# A helical minibinder against a transcriptional regulatory protein

The starting design is a 66-residue minibinder that lays three helices against its target, a transcriptional regulatory protein.

Target sequence: MDTSLKPAHIDLPASPRPDQRPDPNHADCRGVASVLSRVGDKWSVFVIMMLGDGPKRFNELKRMINGISQRMLTLTLRGLERDGLVTRTIFPTIPPRVDYELTDLGRGLSRPVEALGKWAMEHLAQIEAARTRFDKRGEN

Starting design: MEEKLEKIIEALKKMSDEDLEALNEIILDLVEEAHKSGDPEKEQFLQDIYFLIDVVLEQNKAARQQ

Computed backbone of the complex, before any changes:
Amino acid sequence: MDTSLKPAHIDLPASPRPDQRPDPNHADCRGVASVLSRVGDKWSVFVIMMLGDGPKRFNELKRMINGISQRMLTLTLRGLERDGLVTRTIFPTIPPRVDYELTDLGRGLSRPVEALGKWAMEHLAQIEAARTRFDKRGEN
Amino acid sequence: MEEKLEKIIEALKKMSDEDLEALNEIILDLVEEAHKSGDPEKEQFLQDIYFLIDVVLEQNKAARQQ
Repeated sequence: MDTSLKPAHIDLPASPRPDQRPDPNHADCRGVASVLSRVGDKWSVFVIMMLGDGPKRFNELKRMINGISQRMLTLTLRGLERDGLVTRTIFPTIPPRVDYELTDLGRGLSRPVEALGKWAMEHLAQIEAARTRFDKRGEN
Repeated sequence: MEEKLEKIIEALKKMSDEDLEALNEIILDLVEEAHKSGDPEKEQFLQDIYFLIDVVLEQNKAARQQ
């Protein structure tokens, strides 16, 4: 019925596999993408980097990460804990003491994260200069 | 301040987990307000309450698993 406009006219290279099986490639991409989204979240990256040399208390992290709010740090730490990258220890003293630390999985991630951070620090001035040139071109 | 936190713990232990979780969302907002107003003692006190609630929730979870 719809053959007159069908792929025979637009039969290009190996087409995607539309519903020939469950879509494991989309599930795999979504799974990997969700992990990679952690690396794209700057607050998560900062927390992972700050924990690189050992456990820290909540207020230490808040002071070390300029501009982070209490709510954002709390949400970030919960997400990292949910992903198995960070663990926390709550000592039920009064007042309570809460320590955060990278898990072994988190330490595995911190290596590529630190490499990205070092690259960013080394090239920040160059990136900012390029942004300025681009933005001035748009003003014209 | 420690004495006030001990009285607060006793009150928290009487609350349901659902109410404790709701209270913690409110406490987060109050911590942010104290931070913005430049009141570090209030901010720290509220943050201590936030983590006390976490302690009570963890204890309740442990009790249910027995």

Binder helix 1 rests on the target loop carrying Ile94 and Pro95. Helix 2 lies against the target's Gln70, Arg71 and Thr74, with binder Glu25 and Asp29 forming salt bridges to the arginine. Helix 3 spans these regions: its Gln47 meets target Phe58, Asn59 and Gln70, its Phe51 sits among target Phe58, Pro96 and Val98, and its Asp54 pairs with target Arg88.

All structures and outcomes here come from computation, and none is an experimental measurement. Each trial mutates the binder and is compared with the template, meaning the best design so far.

## The central contacts and their rim

Trial 1 combines L28E and V55M, and ranks worse than the starting design. In the template, binder Leu28 lies against target Arg71 and Thr74, while Val55 only grazes target Ile90 and Pro96. The variant cannot be placed reliably, so its contacts are unknown. A carboxylate may be a poor substitute for leucine's nonpolar surface, even beside an arginine, but the longer methionine could also contribute.

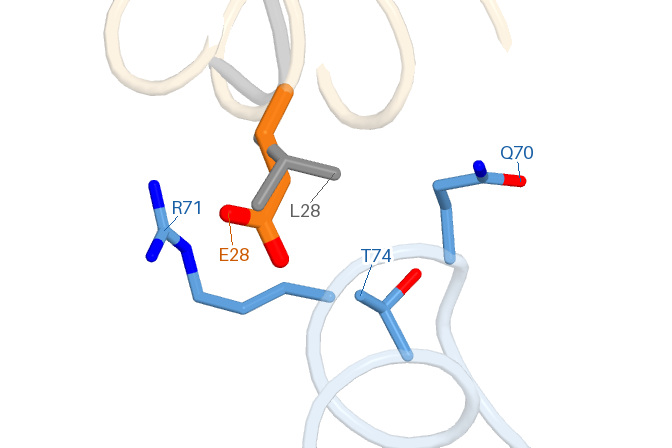
L28E is overlaid on the template's pose beside target Gln70, Arg71 and Thr74, with the old side chain gray, the new one orange and target residues blue. Here and below, any dashes link polar atoms that lie close in one sampled model; the discussion ignores those that don't recur across predictions.

Trial 2 makes Q44L and F51E, and the modelled interface deteriorates. Binder Gln44 hydrogen-bonds to target Asn59 in the template, which a leucine side chain cannot do. The binder's Phe51 occupies the hydrophobic patch of target Phe58, Pro96 and Val98. No dependable complex emerges; burying a charge in that patch is a plausible cause, though the mutations are not separated.

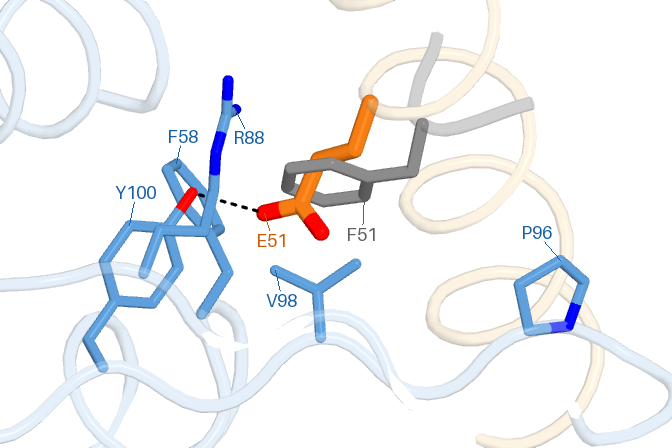
F51E is shown with target Phe58, Arg88, Pro96, Val98 and Tyr100.

In trial 3, D48E alone gives a predicted loss. Binder Asp48 rests against target Pro95, and with glutamate the binder's placement becomes uncertain. The charge is unchanged and the side chain grows by just one methylene, which suggests that length or shape matters beside this proline.

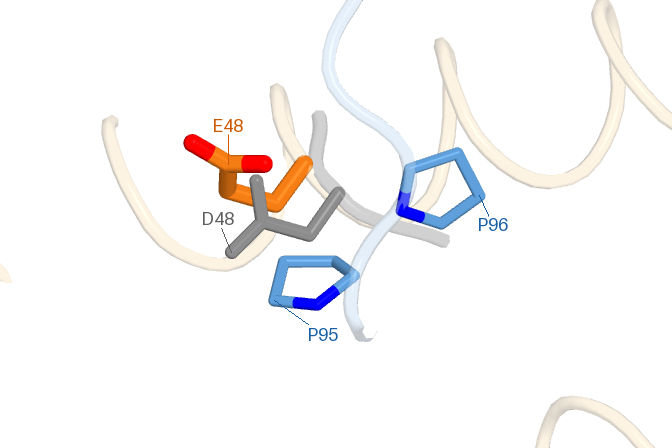
D48E is shown beside target Pro95 and Pro96.

Trial 4 brings together E6N, I9E, L52A and E58R, with a negative predicted effect. In the template, binder Glu6 and Ile9 touch target Ile94, Leu52 leans on target Pro96, and Glu58 skims target Arg88 and Ile90. The variant has no trustworthy docking arrangement. It removes hydrophobic surface facing the loop and puts a positive charge near a target arginine, but no single mutation can be blamed.

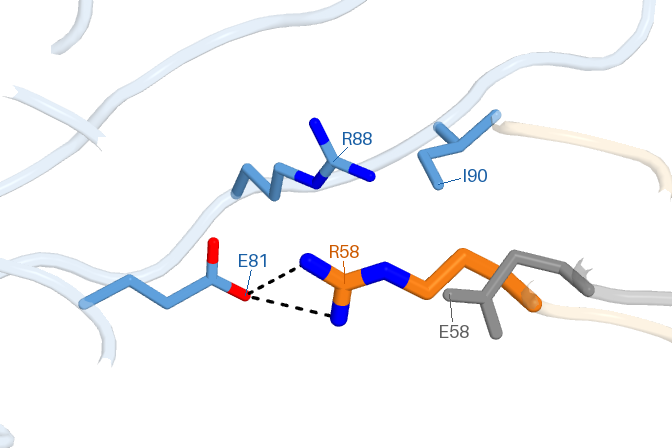
E58R is drawn with target Glu81, Arg88 and Ile90.

## Around target Gln70 and Arg71

Trial 5, with L28R, V31A, Q44V and Y50N, is predicted to impair binding. The template's Leu28, Val31 and Tyr50 together cover target Gln70, Arg71 and Thr74, and its Gln44 bonds to target Asn59. The new contacts cannot be assigned with confidence. Smaller side chains may leave this target helix poorly covered, and binder Arg28 may repel target Arg71.

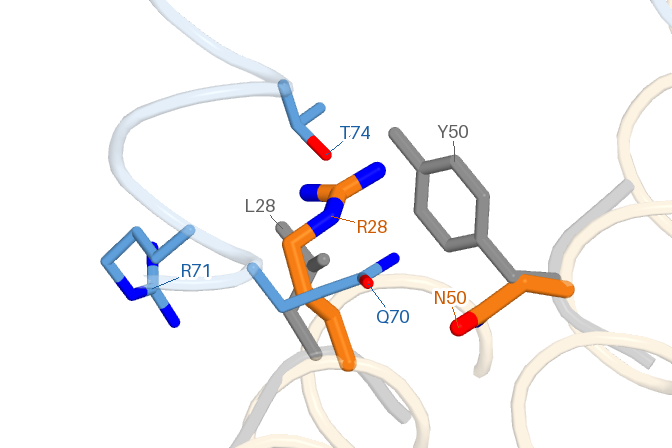
L28R and Y50N are superimposed on the template's pose near target Gln70, Arg71 and Thr74.

Trial 6 pairs L28T with E32N and ranks worse, leaving the starting design as the template. Binder Glu32 hydrogen-bonds to the backbone of target Gln70 and Arg71, close to where binder Leu28 packs. Both replacements are shorter, and the variant finds no well-defined position. Reduced nonpolar contact at position 28 would fit trials 1 and 5 too, although that position never changes alone.

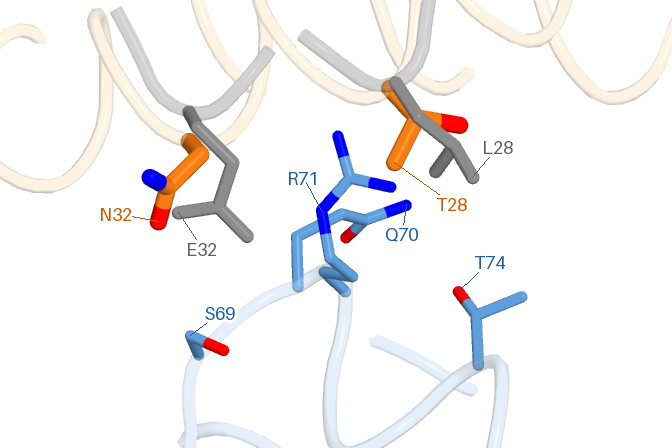
E32N and L28T appear with target Ser69, Gln70, Arg71 and Thr74.

Trial 7 introduces H35Y and E43D, and the modelled interface improves greatly. Binder His35 hardly reaches target Lys62, whereas Tyr35 lies against target Ser69. Binder residue 43 trades its salt bridge with target Lys62 for packing and hydrogen bonding with target Gln70, including a backbone bond.

Elsewhere, binder Leu28 gains contact with target Leu75, and binder Gln47 bonds to target Thr74. The binder's Glu25 loses its bridge to target Arg71, and its Glu32 lets go of target Gln70. The short aspartate and the larger ring may together seat the binder better at the start of this target helix, but their shares are unknown. Both mutations enter the template.

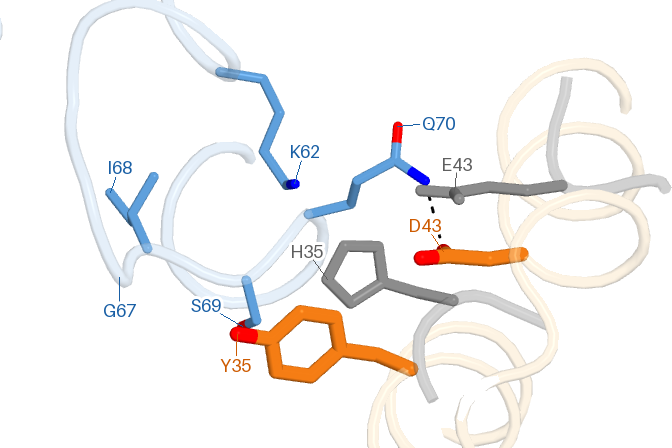
E43D and H35Y are shown with target Lys62, Gly67, Ile68, Ser69 and Gln70.

Trial 8 adds E32K and F51Y, for a large predicted loss. In the current template, binder Glu32 bonds to target Ser69 and lies along target Arg71, while Phe51 remains in its hydrophobic patch. The variant yields no reliable arrangement. Lysine beside arginine may be repulsive, and tyrosine's hydroxyl may be costly to bury; either could account for the result.

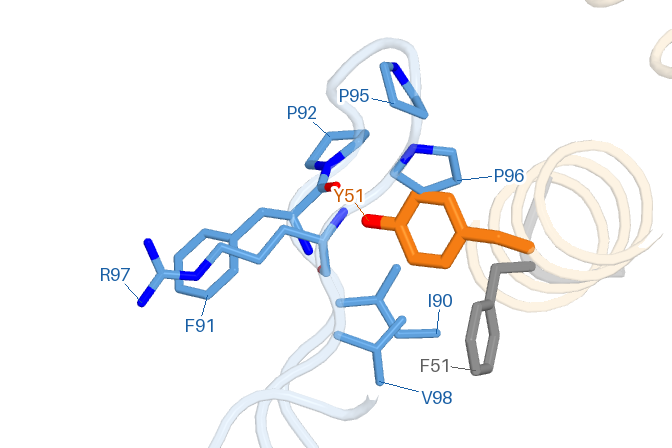
F51Y is laid onto the template's pose among target Ile90, Phe91, Pro92, Pro95, Pro96, Arg97 and Val98.

Trial 9 makes the single mutation N24Q, which ranks better. Neither asparagine nor glutamine at this position on binder helix 2 keeps a persistent contact with the target, so the contacts do not explain the gain. Glutamine generally favors helices more than asparagine does, making an effect on the binder's own fold possible. N24Q is carried forward.

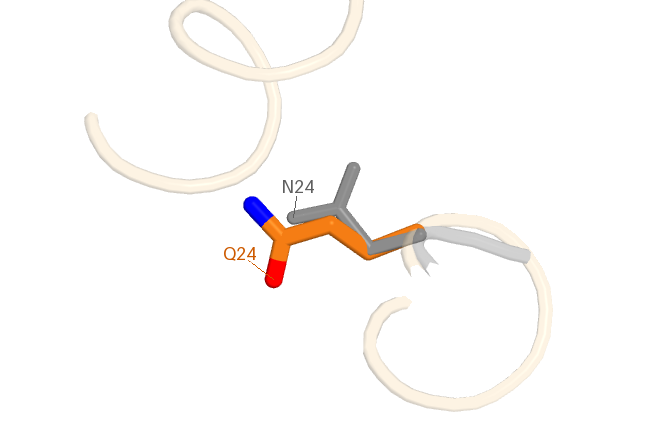
N24Q is shown with no target residue close enough to draw.

In trial 10, D29E leaves the ranking essentially unchanged. Binder Asp29 forms a salt bridge with target Arg71, while Glu29 holds no lasting contact in this variant. The bridge therefore seems to contribute little here, or its loss is offset by something else. The template keeps Asp29.

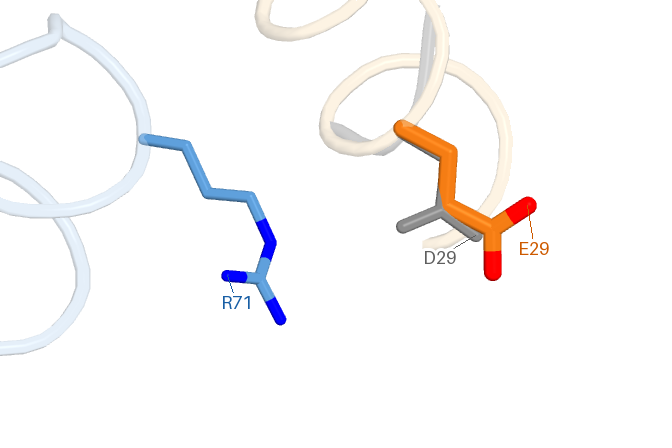
D29E is drawn beside target Arg71.

With Q47V in trial 11, the predicted effect is negative. Valine still touches target Phe58 and Gln70, as glutamine does. Nearby, however, binder Asp43 loses a hydrogen bond to target Gln70, and binder Gln44 picks one up. The shorter, branched side chain may disturb the polar network around it even while keeping the same packing partners. Gln47 stays.

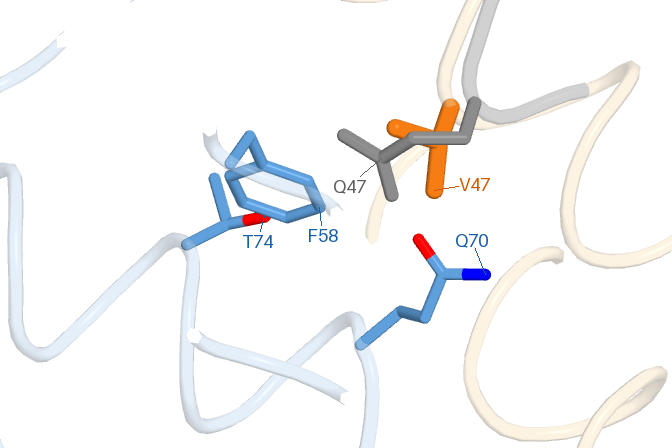
Q47V is shown with target Phe58, Gln70 and Thr74.

## The target's Ile94 loop and Ser69 edge

Trial 12 tests E6R, and the predicted effect is neutral. Both glutamate and arginine at this position on binder helix 1 lean on target Ile94. The contact probably uses the aliphatic stem that the two share, which would explain why reversing the charge matters so little. The template is unchanged.

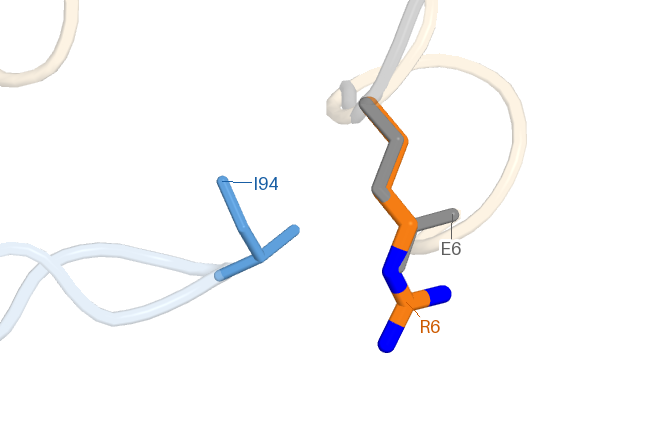
E6R appears next to target Ile94.

Trial 13 makes E32W, and the modelled interface deteriorates sharply. The template's Glu32 bonds to target Ser69 and touches target Arg71; with tryptophan, no convincing complex is obtained. Because this mutation stands alone, the loss belongs to position 32. A likely reading is that the rigid indole is too bulky for this spot.

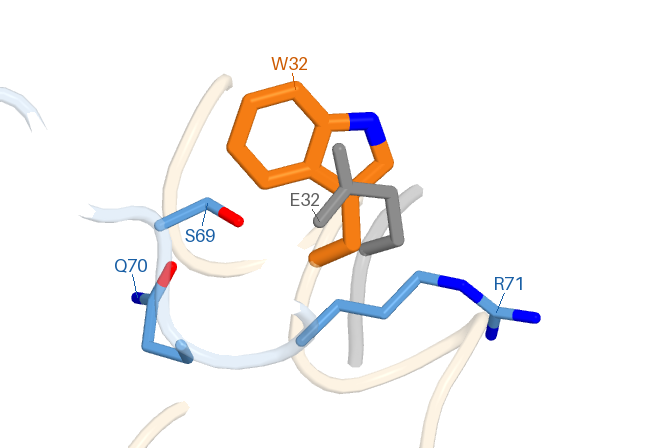
E32W is drawn with target Ser69, Gln70 and Arg71.

Trial 14 combines E6Q, Y35H, F51M and Q59K, and ranks far worse. In the template, binder Glu6 touches target Ile94, Tyr35 meets target Ser69, Phe51 fills the hydrophobic patch, and Gln59 has no stable partner on the target. The variant's placement is unresolved. Undoing part of trial 7 and removing the ring at position 51 are both reasonable suspects, but neither is isolated.

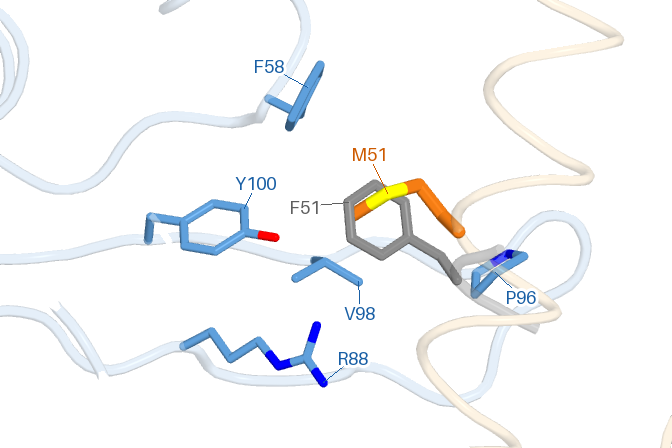
F51M is shown among target Phe58, Arg88, Pro96, Val98 and Tyr100.

## Across the target's helical face and proline-rich loop

Trial 15, carrying Q47R and L52I, is predicted to impair binding severely. Binder Gln47 sits against target Phe58 and Gln70 in the template, and Leu52 against target Pro96. The variant's model is too uncertain to supply new contacts. A long, charged arginine may disrupt the site that valine also disturbs, while isoleucine's branching could alter packing at the loop.

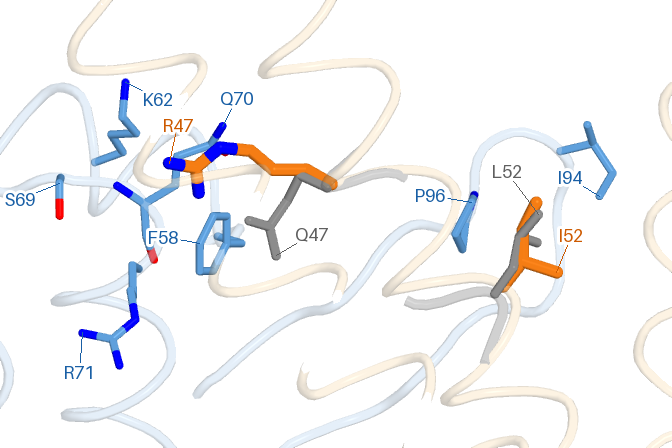
Q47R and L52I are overlaid on the template's pose with target Phe58, Lys62, Ser69, Gln70, Arg71, Ile94 and Pro96.

Trial 16 brings together E6R, D29E, E32G and E58M, for a large predicted gain. Binder Arg6 keeps the contact with target Ile94, and Glu29 here preserves the salt bridge to target Arg71. Gly32 gives up the hydrogen bond to target Ser69 and only brushes target Arg71. Met58 takes over glutamate's contact with target Ile90. In addition, binder Val55 settles onto target Pro96, while binder Asp54 loses its packing against target Arg88.

E6R and D29E are each neutral alone, which points toward E32G, E58M or an effect of the combination. Glycine may relieve crowding against the target helix, and methionine is a more natural partner for isoleucine than glutamate is. All four mutations pass into the template.

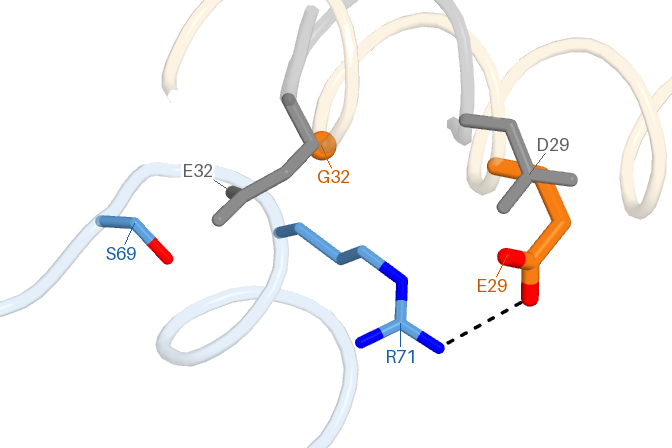
E32G and D29E are shown beside target Ser69 and Arg71.

Trial 17 pairs E2S with L52A and ranks about level with the template. Binder Glu2 is only marginally in touch with target Ile94 and Pro95, and Ser2 just reaches the isoleucine. Ala52 retains little of leucine's contact with target Pro96. That packing appears dispensable in this background, which cautions against blaming L52A for trial 4. Neither mutation is kept.

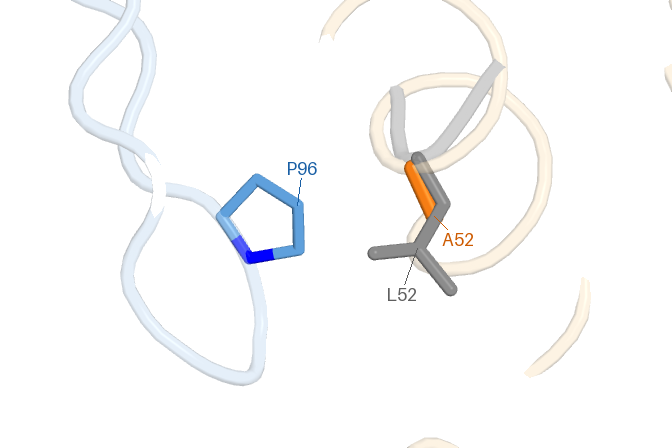
L52A is drawn next to target Pro96.

In trial 18, E29Q and D48V have a strongly negative predicted effect. The template's Glu29 pairs with target Arg71 and its Asp48 rests on target Pro95; the variant neutralizes both and cannot be positioned with confidence. Trial 10 tolerates losing the bridge at position 29, whereas trial 3 shows sensitivity at position 48. D48V is thus the likelier cause, though this remains an inference.

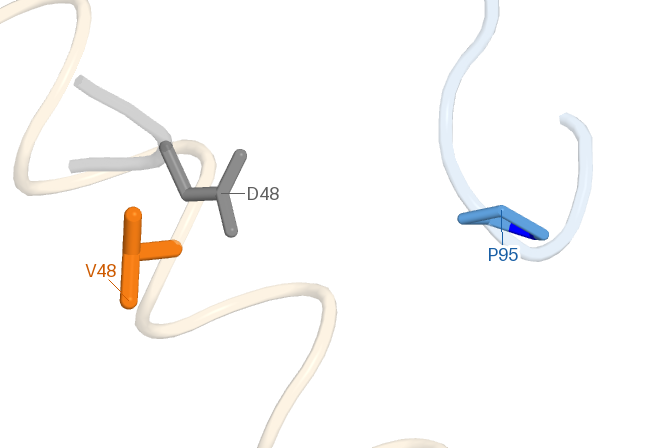
D48V is shown beside target Pro95.

## The interface as a whole

The best design is the one from trial 16, which ranks far better than the start and has a confidently predicted interface. It carries E6R, N24Q, D29E, E32G, H35Y, E43D and E58M.

Final design: MEEKLRKIIEALKKMSDEDLEALQEIILELVGEAYKSGDPEKDQFLQDIYFLIDVVLMQNKAARQQ

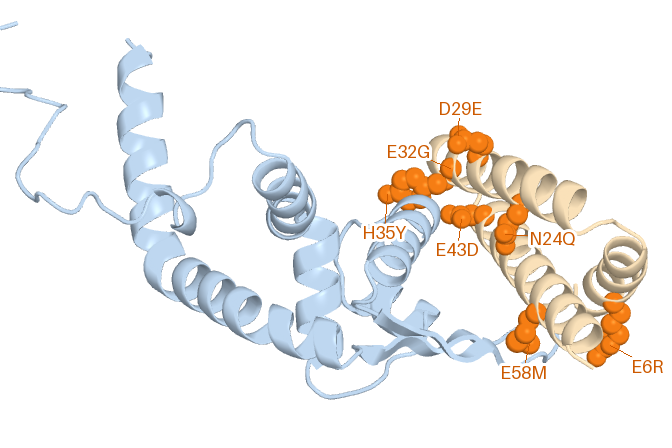
The final complex is shown with the target in pale blue, the binder in pale orange and the side chains that differ from the start as orange spheres.

The predictions favor a binder that covers two neighboring surfaces. On the hydrophobic one, binder Phe51 sits among target Phe58, Pro96 and Val98, flanked by nonpolar side chains: Leu5 on target Ile94 and Pro95, Val55 on target Pro92 and Pro96, and Met58 on target Ile90. A short aspartate is preferred at binder position 48, and Asp54, never varied, supplies a salt bridge to target Arg88.

Along the target helix, the favored designs have nonpolar Leu28 and Val31, aromatic Tyr35 and Tyr50, and polar Asp43 and Gln47, which hydrogen-bond to target Gln70 and Thr74 respectively. The binder's acidic Glu25 and Glu29 face target Arg78 and Arg71. The best combination has glycine at binder position 32, and glutamine is preferred to asparagine at position 24 despite having no steady contact.

Binder positions 2, 6, 29 and 52 accept at least some change. The predictions argue directly against tryptophan at 32, valine at 47 and glutamate at 48. They also discourage replacing Phe51 or putting polar or charged residues in place of Leu28, although that evidence comes only from combined mutations.